User: The target is the antitermination protein from Alphaproteobacteria.

Target sequence: MNPKHALTRLATRISRYEDTVGGGQGVITWDDVAGAMPKSTLQSLMIRVKWSGENRFWEDLVWWALREIWPKDWKTQDPRRAQRLIELALRDWIDPGICHRCGGHEIDGRTVIRTRNKNQPIRSCPVCQGTGIRRPRSGRSMAKTIGVDEKTWRDIWRDRFAQLEATLNSLESQALKTLEKNLKGEKNDSMQK

Starting binder sequence: MSFLDKLLGSKLTEEEEKRLSSFSVQEFWDMLEKAGGDNLSDEEFEKAMEEMFEIREKFKKRR

Here is the predicted structure of the unmutated complex.
Amino acid sequence: MNPKHALTRLATRISRYEDTVGGGQGVITWDDVAGAMPKSTLQSLMIRVKWSGENRFWEDLVWWALREIWPKDWKTQDPRRAQRLIELALRDWIDPGICHRCGGHEIDGRTVIRTRNKNQPIRSCPVCQGTGIRRPRSGRSMAKTIGVDEKTWRDIWRDRFAQLEATLNSLESQALKTLEKNLKGEKNDSMQK
Amino acid sequence: MSFLDKLLGSKLTEEEEKRLSSFSVQEFWDMLEKAGGDNLSDEEFEKAMEEMFEIREKFKKRR
């Protein structure tokens, strides 16, 4: 089981205390999960918001990301641009392109929506055309969002935005490896005794 | 006197700091814009951000 599924399943199970006491198959408490978190405040917030669904930490996540991942040599005359790019990168990282209309609900290899038509209650999602993937952002849309023309987007900010996304993915990978290592070590200790 | 005190025209009370500690980045930027801060240099923005982090740290257990 990958660490993402383990964290989600554990969070659900922790809400039922009796399931964490005396279970024989590597019982993990929510204290164990909290102790398995990375020491990095940013990485812990990333796990809490994306994986645990603790949306109350969204604002802290934005503040810490802006502080930690915005390179100092990326000077800008519009600090709102930094905020917009960080929030956009975070939103894309949290929601990796799942179509909002169908939510990725798949039947027979295509994502679908429910309809009011009793003769055809399920049909291929018309927004994503059955792919489950949200539409890519256009360069024009991105340029407008951060207040630059399309040439400036292509020449400067497209690569910088890609770097922000790569940084977020790298931090997530580090955080998930830390969780997996700590949870795996806990399982190994249980099996030894 | 902090940079935020000067920008806002008076020393911040504890109640004002507590309210600021719950601001989103968007609300913070909106506040700076209303205070006539559209023309902040990168250095001034960094100072304001640093002061906001100090305020947020002061009240982090209360958010």

Expert: All structures and binding outcomes discussed here are computed predictions, not measurements.

User: Take the starting binder as the reference. Is the effect of Phe23 to Trp, Phe45 to Ile and Arg56 to Ile on its affinity positive, negative, or null?

Expert: Negative, as predicted. Binder position 23 keeps its backbone hydrogen bond to target Trp63, but Ile45 loses touch with target Pro79. Ile56 still meets Trp63 but cannot form arginine's salt bridge with target Asp60, while binder Glu57 gains one with target Arg67. The losses may outweigh the gain, though no single substitution can be blamed.

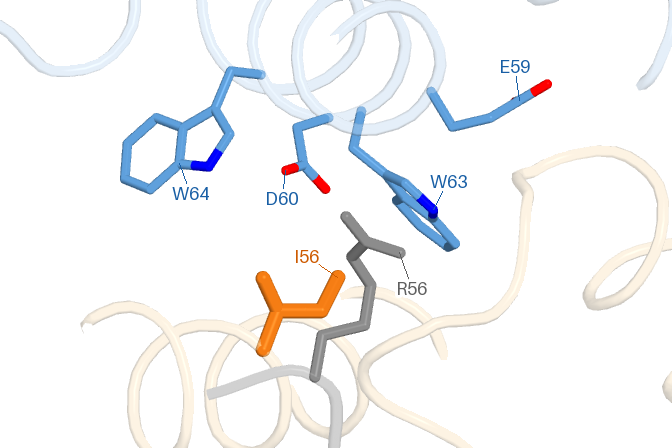
Binder Arg56 to Ile, with the old side chain gray, the new one orange, and target Glu59, Asp60, Trp63 and Trp64 blue. In every panel, a dashed line is a polar contact in that particular model; the discussion ignores those that don't recur across predictions.

User: With binder Met52 to Ala, is binding tightened or loosened?

Expert: Seemingly neither, in the prediction. Both side chains rest against target Trp63, so methionine's extra length appears dispensable in this setting. The reference keeps Met52.

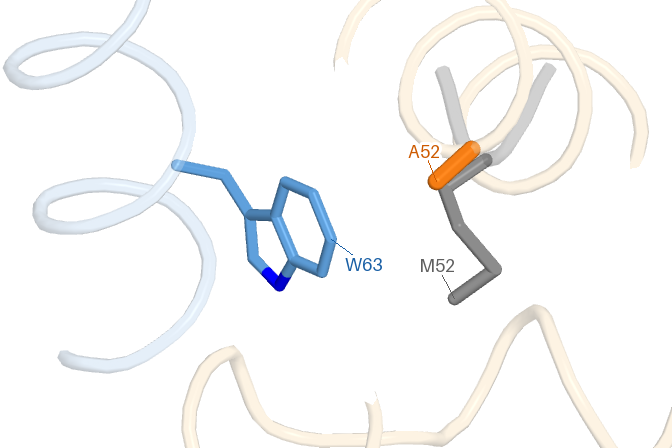
Binder Met52 to Ala beside target Trp63.

User: Tighter or looser binding after binder Phe45 to Lys?

Expert: Much looser, by prediction. Phe45, in the binder's fourth helix, lies against target Pro79, whereas the mutant cannot be reliably placed on the target. A positive charge may be unwelcome near target Lys75 and Arg80.

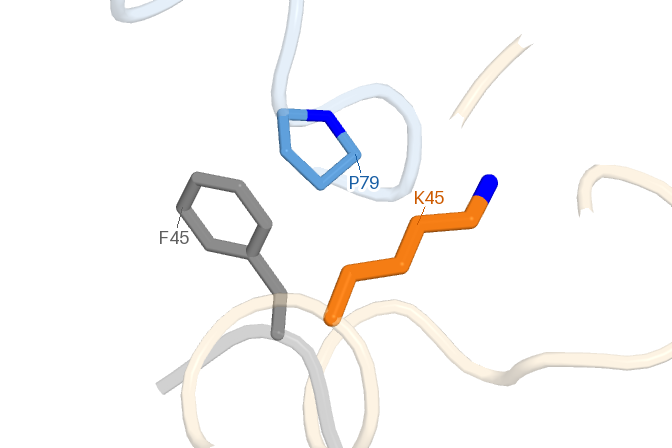
Binder Phe45 to Lys, overlaid on the reference pose near target Pro79.

User: What's the effect of binder Phe53 to Glu on binding?

Expert: Negative, and the predicted loss is large. The phenylalanine ring nestles against target Trp63, Trp64 and Arg67, and without it no dependable complex emerges. Glutamate could in principle pair with arginine, but it probably cannot replace a broad nonpolar surface against the tryptophans.

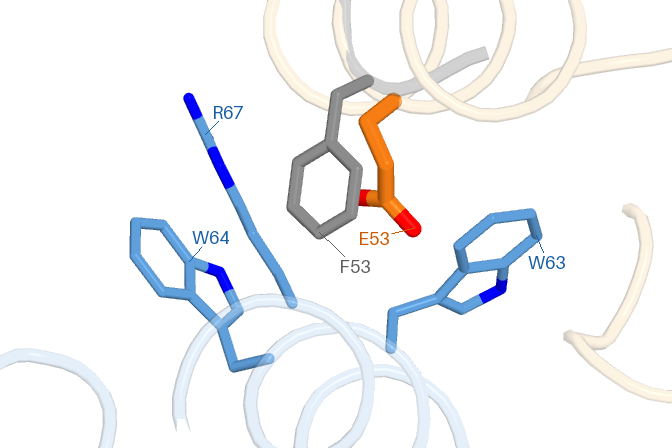
Binder Phe53 to Glu, overlaid on the reference pose with target Trp63, Trp64 and Arg67.

User: Does binder Gln26 to Ser sacrifice binding strength?

Expert: No, predicted strength improves, and this mutant becomes the reference. Gln26, in the third helix, both presses against target Gln83 and hydrogen bonds to it. Serine keeps just the hydrogen bond, perhaps at lower cost, since a short side chain has less freedom to lose on binding.

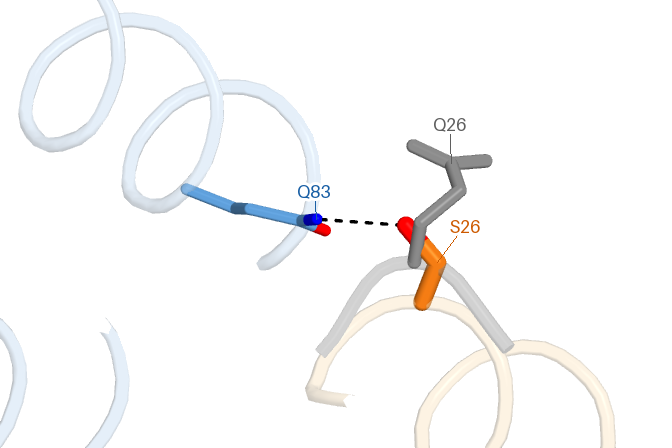
Binder Gln26 to Ser beside target Gln83.

User: Does binder Phe45 to Gln leave binding intact?

Expert: Yes, modelled binding is essentially untouched, and the reference stays the same. Glutamine lies against target Pro79 as phenylalanine does. An aromatic ring thus seems unnecessary here, which supports charge as the trouble with lysine.

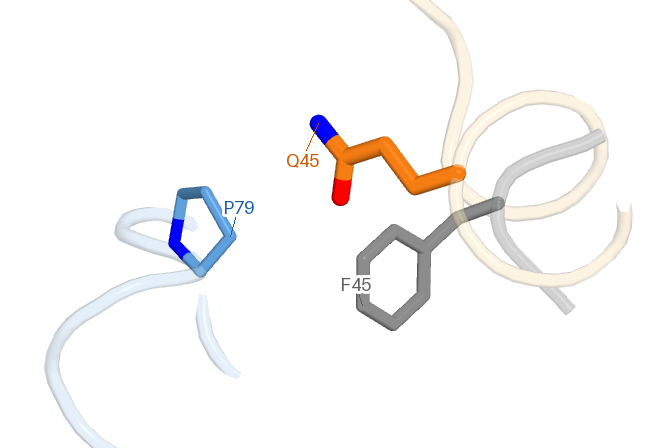
Binder Phe45 to Gln beside target Pro79.

User: Is the combined effect of binder Ser24 to Trp, Glu50 to Tyr and Arg56 to Met positive, negative, or null?

Expert: Strongly negative for computed affinity. In the reference, Ser24 touches target Glu59, while Glu50 and Arg56 form salt bridges with target Arg67 and Asp60, respectively. The mutant has no trustworthy bound arrangement. Lost charge pairs or crowding by tryptophan could be responsible, but their effects cannot be separated.

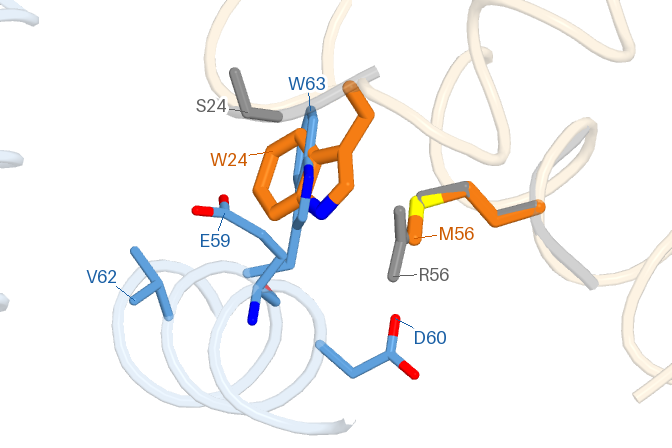
Binder Ser24 to Trp and Arg56 to Met, overlaid on the reference pose with target Glu59, Asp60, Val62 and Trp63.

User: With Ser26 now in the binder, does Met52 to Ala tighten or loosen binding?

Expert: It loosens it, by the look of the prediction, so Met52 stays. Alanine still touches target Trp63, but binder Trp29 loses contact with target Pro79, while binder Phe45 picks up target Trp70. The smaller side chain may let the interface shift, at a cost that depends on the surrounding sequence.

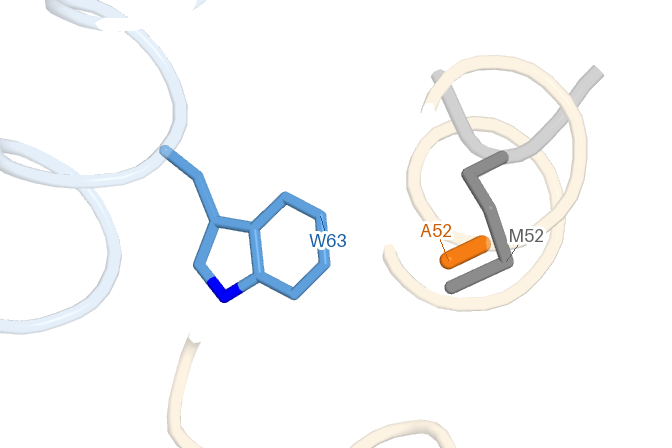
Binder Met52 to Ala next to target Trp63.

User: Tighter or looser after binder Phe28 to Leu?

Expert: Far looser, according to the prediction. Phe28 reaches from the third helix to target Trp63, and with leucine the binder finds no convincing position. Hydrophobicity alone seems insufficient, and the flat ring probably fits the tryptophan better than a branched chain can.

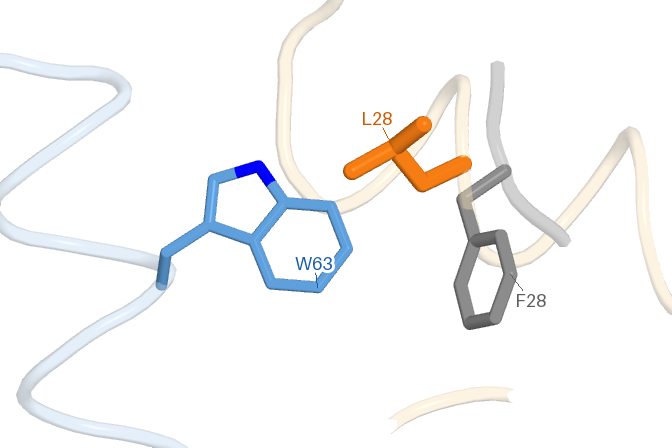
Binder Phe28 to Leu, overlaid on the reference pose beside target Trp63.

User: What's the effect of binder Phe23 to Gln, Phe28 to Leu and Arg56 to Ile?

Expert: Negative, with a steep predicted drop. All three original residues contact target Trp63, and Arg56 also pairs with target Asp60. The mutant's placement is too uncertain to describe new contacts. Leu28 is very damaging by itself, so this says little about the other substitutions.

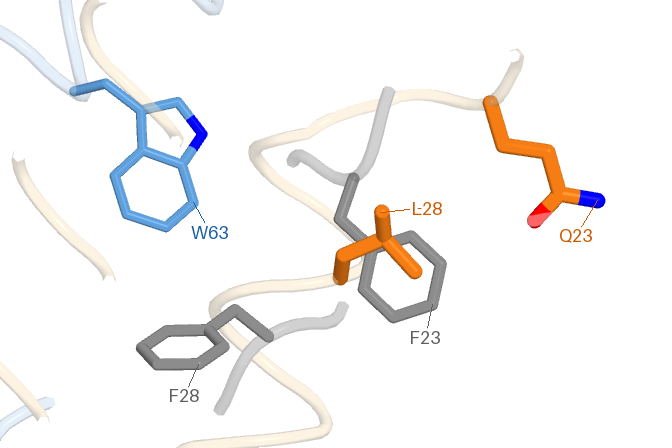
Binder Phe23 to Gln and Phe28 to Leu, overlaid on the reference pose near target Trp63.

User: Does binder Phe23 to Asn sacrifice binding strength?

Expert: Yes, predicted strength is sacrificed. The backbone hydrogen bond to target Trp63 survives, and binder Glu57 even gains packing and a hydrogen bond with target Trp64. The contacts do not explain the decline.

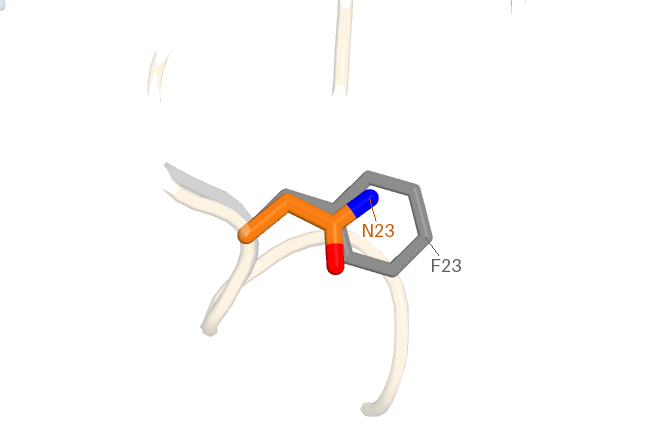
Binder Phe23 to Asn, with no target residue close enough to be drawn.

User: Does binder Phe53 to Asn leave binding intact?

Expert: No, it severely impairs modelled binding. The ring that covers target Trp63, Trp64 and Arg67 is gone, and no reliable complex is found. Since neutral asparagine fares badly just as glutamate does, losing the large nonpolar surface is a likelier cause than charge alone.

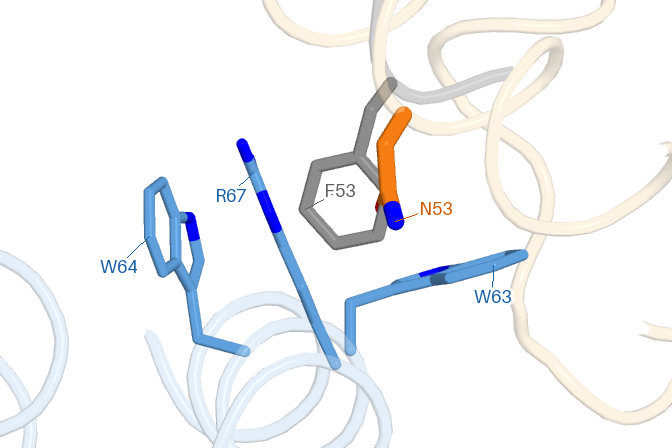
Binder Phe53 to Asn, overlaid on the reference pose with target Trp63, Trp64 and Arg67.

User: Is the effect of binder Ser10 to Lys, Met49 to Phe and Arg63 to Tyr on affinity positive, negative, or null?

Expert: Positive, by prediction, and all three enter the reference. Position 10 has no lasting contact with the target either way. Phe49 keeps methionine's contacts with target Trp63 and Leu66 and adds Arg67. Binder Tyr63 trades a salt bridge with target Asp60 for packing against target Thr41, Leu45, Phe57 and Asp60, plus a backbone hydrogen bond to target Arg48.

Elsewhere, binder Lys60 pairs with Asp60, and binder Glu57 touches and hydrogen bonds to target Trp64. Broader aromatic coverage may help, but the credit belongs to the group.

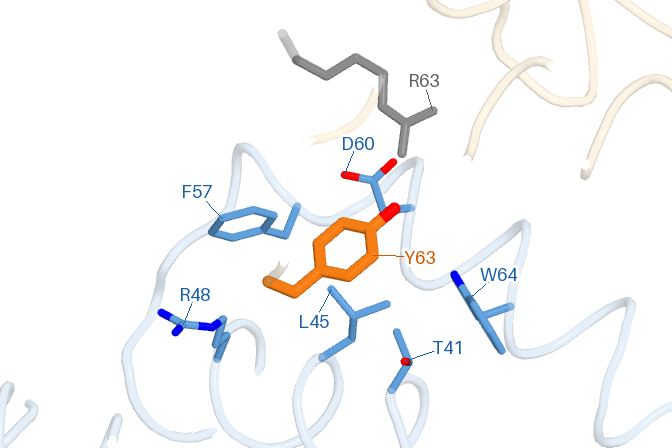
Binder Arg63 to Tyr, with the old binder overlaid on the new pose, among target Thr41, Leu45, Arg48, Phe57, Asp60 and Trp64.

User: With binder Phe28 to Ile, is binding tightened or loosened?

Expert: Greatly loosened, going by the prediction. Without the ring against target Trp63, the binder again lacks a well-defined placement. Isoleucine and leucine both fall short, strengthening the inference that this spot needs phenylalanine's size and aromatic shape.

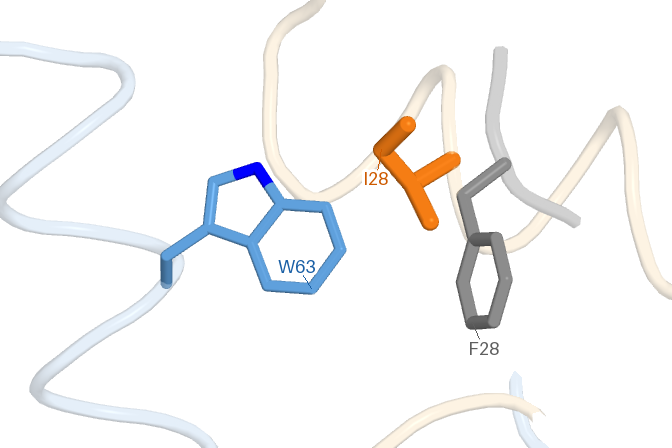
Binder Phe28 to Ile, overlaid on the reference pose beside target Trp63.

User: Tighter or looser after binder Tyr63 to Arg?

Expert: Neither, really, in the prediction, and the reference keeps Tyr63. Arginine gives up tyrosine's wider contacts and recovers its salt bridge with target Asp60, while binder Lys60 loses its own. Tyrosine thus seems unnecessary for the earlier gain. Phe49 is a plausible source, though it is not separated from Lys10.

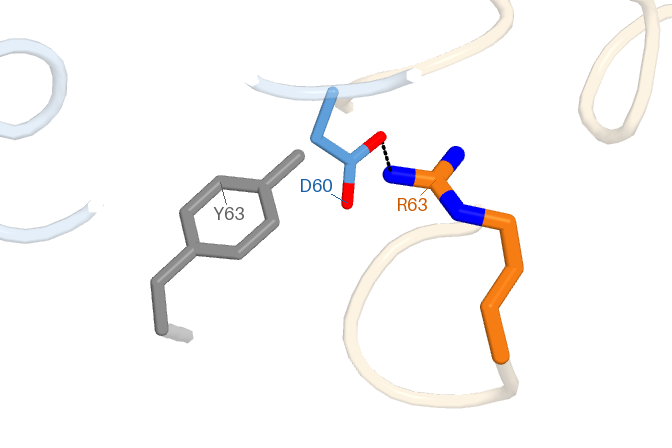
Binder Tyr63 to Arg near target Asp60, with the old binder overlaid on the new pose.

User: What's the effect of binder Phe45 to Gln in the current reference?

Expert: Positive, as computed, and Gln45 joins the reference. Phenylalanine rests on target Pro79, whereas glutamine only grazes it, so contacts do not account for the gain. The same substitution is neutral before the changes at binder positions 10, 49 and 63, which suggests that its value depends on context.

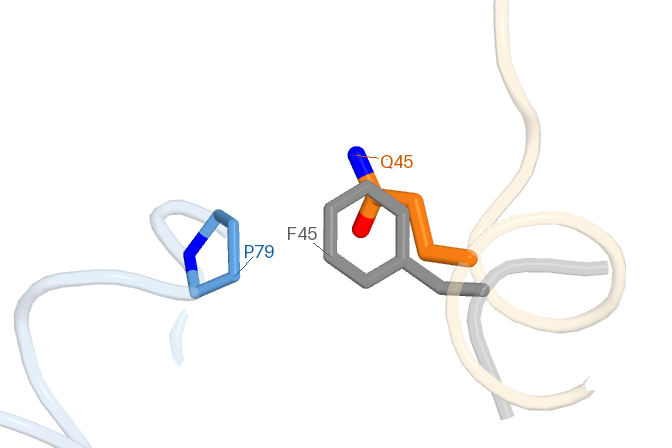
Binder Phe45 to Gln next to target Pro79.

User: Do binder Met1 to Pro, Ser24 to Thr and Asp42 to Ala sacrifice binding strength?

Expert: No, predicted strength is preserved, and the reference is unchanged. Position 1 makes no stable target contact before or after, and Thr24 meets target Glu59 as serine does. Ala42 brushes target Lys75 and Thr76, where Asp42 has no consistent contact, and binder Tyr63 gains a hydrogen bond to target Trp64. These additions bring no clear net benefit.

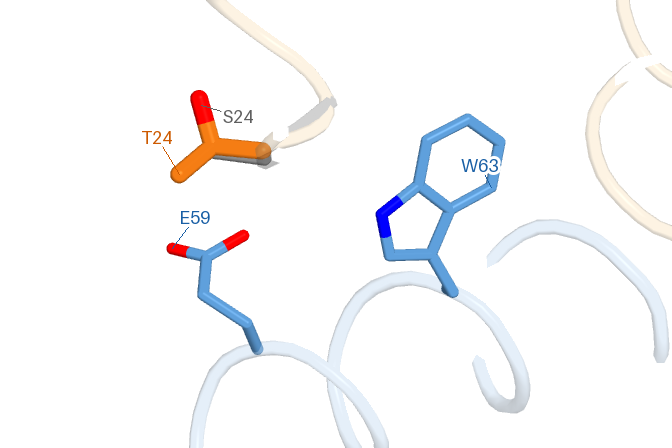
Binder Ser24 to Thr near target Glu59 and Trp63.

User: Does binder Ser24 to Thr alone leave binding intact?

Expert: Yes, expected binding is essentially untouched, so Ser24 stays. The contact with target Glu59 persists, and binder Val25 adds a backbone hydrogen bond to that residue. The loop appears to accept either small hydroxyl-bearing side chain.

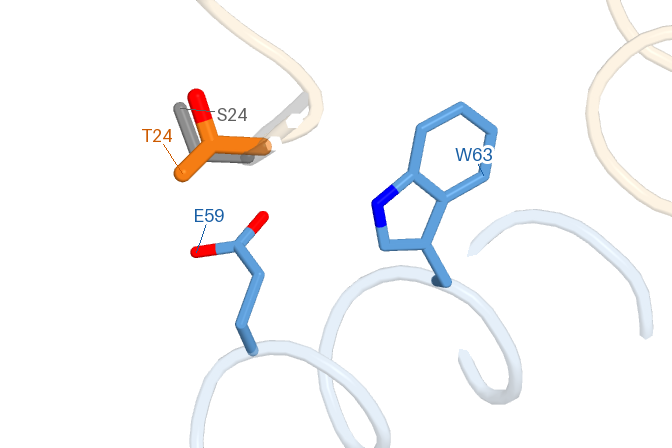
Binder Ser24 to Thr beside target Glu59 and Trp63.

User: Which design comes out best overall?

Expert: The one carrying Ser10 to Lys, Gln26 to Ser, Phe45 to Gln, Met49 to Phe and Arg63 to Tyr. It is predicted to bind far better than the start, with a confidently modelled interface.

Its sequence: MSFLDKLLGKKLTEEEEKRLSSFSVSEFWDMLEKAGGDNLSDEEQEKAFEEMFEIREKFKKRY

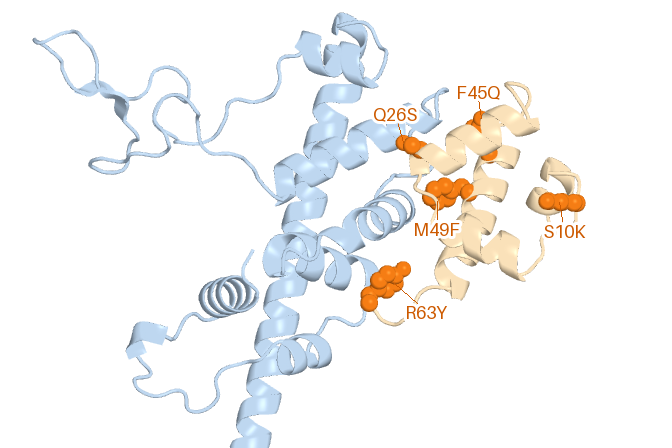
The whole final complex, with the target pale blue, the binder pale orange, and side chains that differ from the start as orange spheres.

User: What does this target want from a binder?

Expert: The predictions favor a nonpolar cluster around target Trp63. Binder Phe28 and Phe53 have the strongest support, joined by Val25, Phe49 and Met52, with Trp29 against target Pro79 and Arg80. They also favor keeping binder Phe23, although its contact is a backbone hydrogen bond.

Around that core, the favored design matches charges. Binder Arg56 and Lys60 pair with target Asp60, binder Asp30 and Glu33 with target Arg80, binder Glu46 with target Lys72, and binder Glu50 with target Arg67, though none of these binder residues is substituted alone. Small polar side chains suit binder positions 24 and 26, neutral glutamine suits 45, and either tyrosine or arginine serves at 63.

The predictions argue against branched aliphatic residues at binder position 28, polar or acidic ones at 53, lysine at 45, asparagine at 23 and, with Ser26 present, alanine at 52. Replacing Arg56 also looks risky, since every combination that removes it fares worse.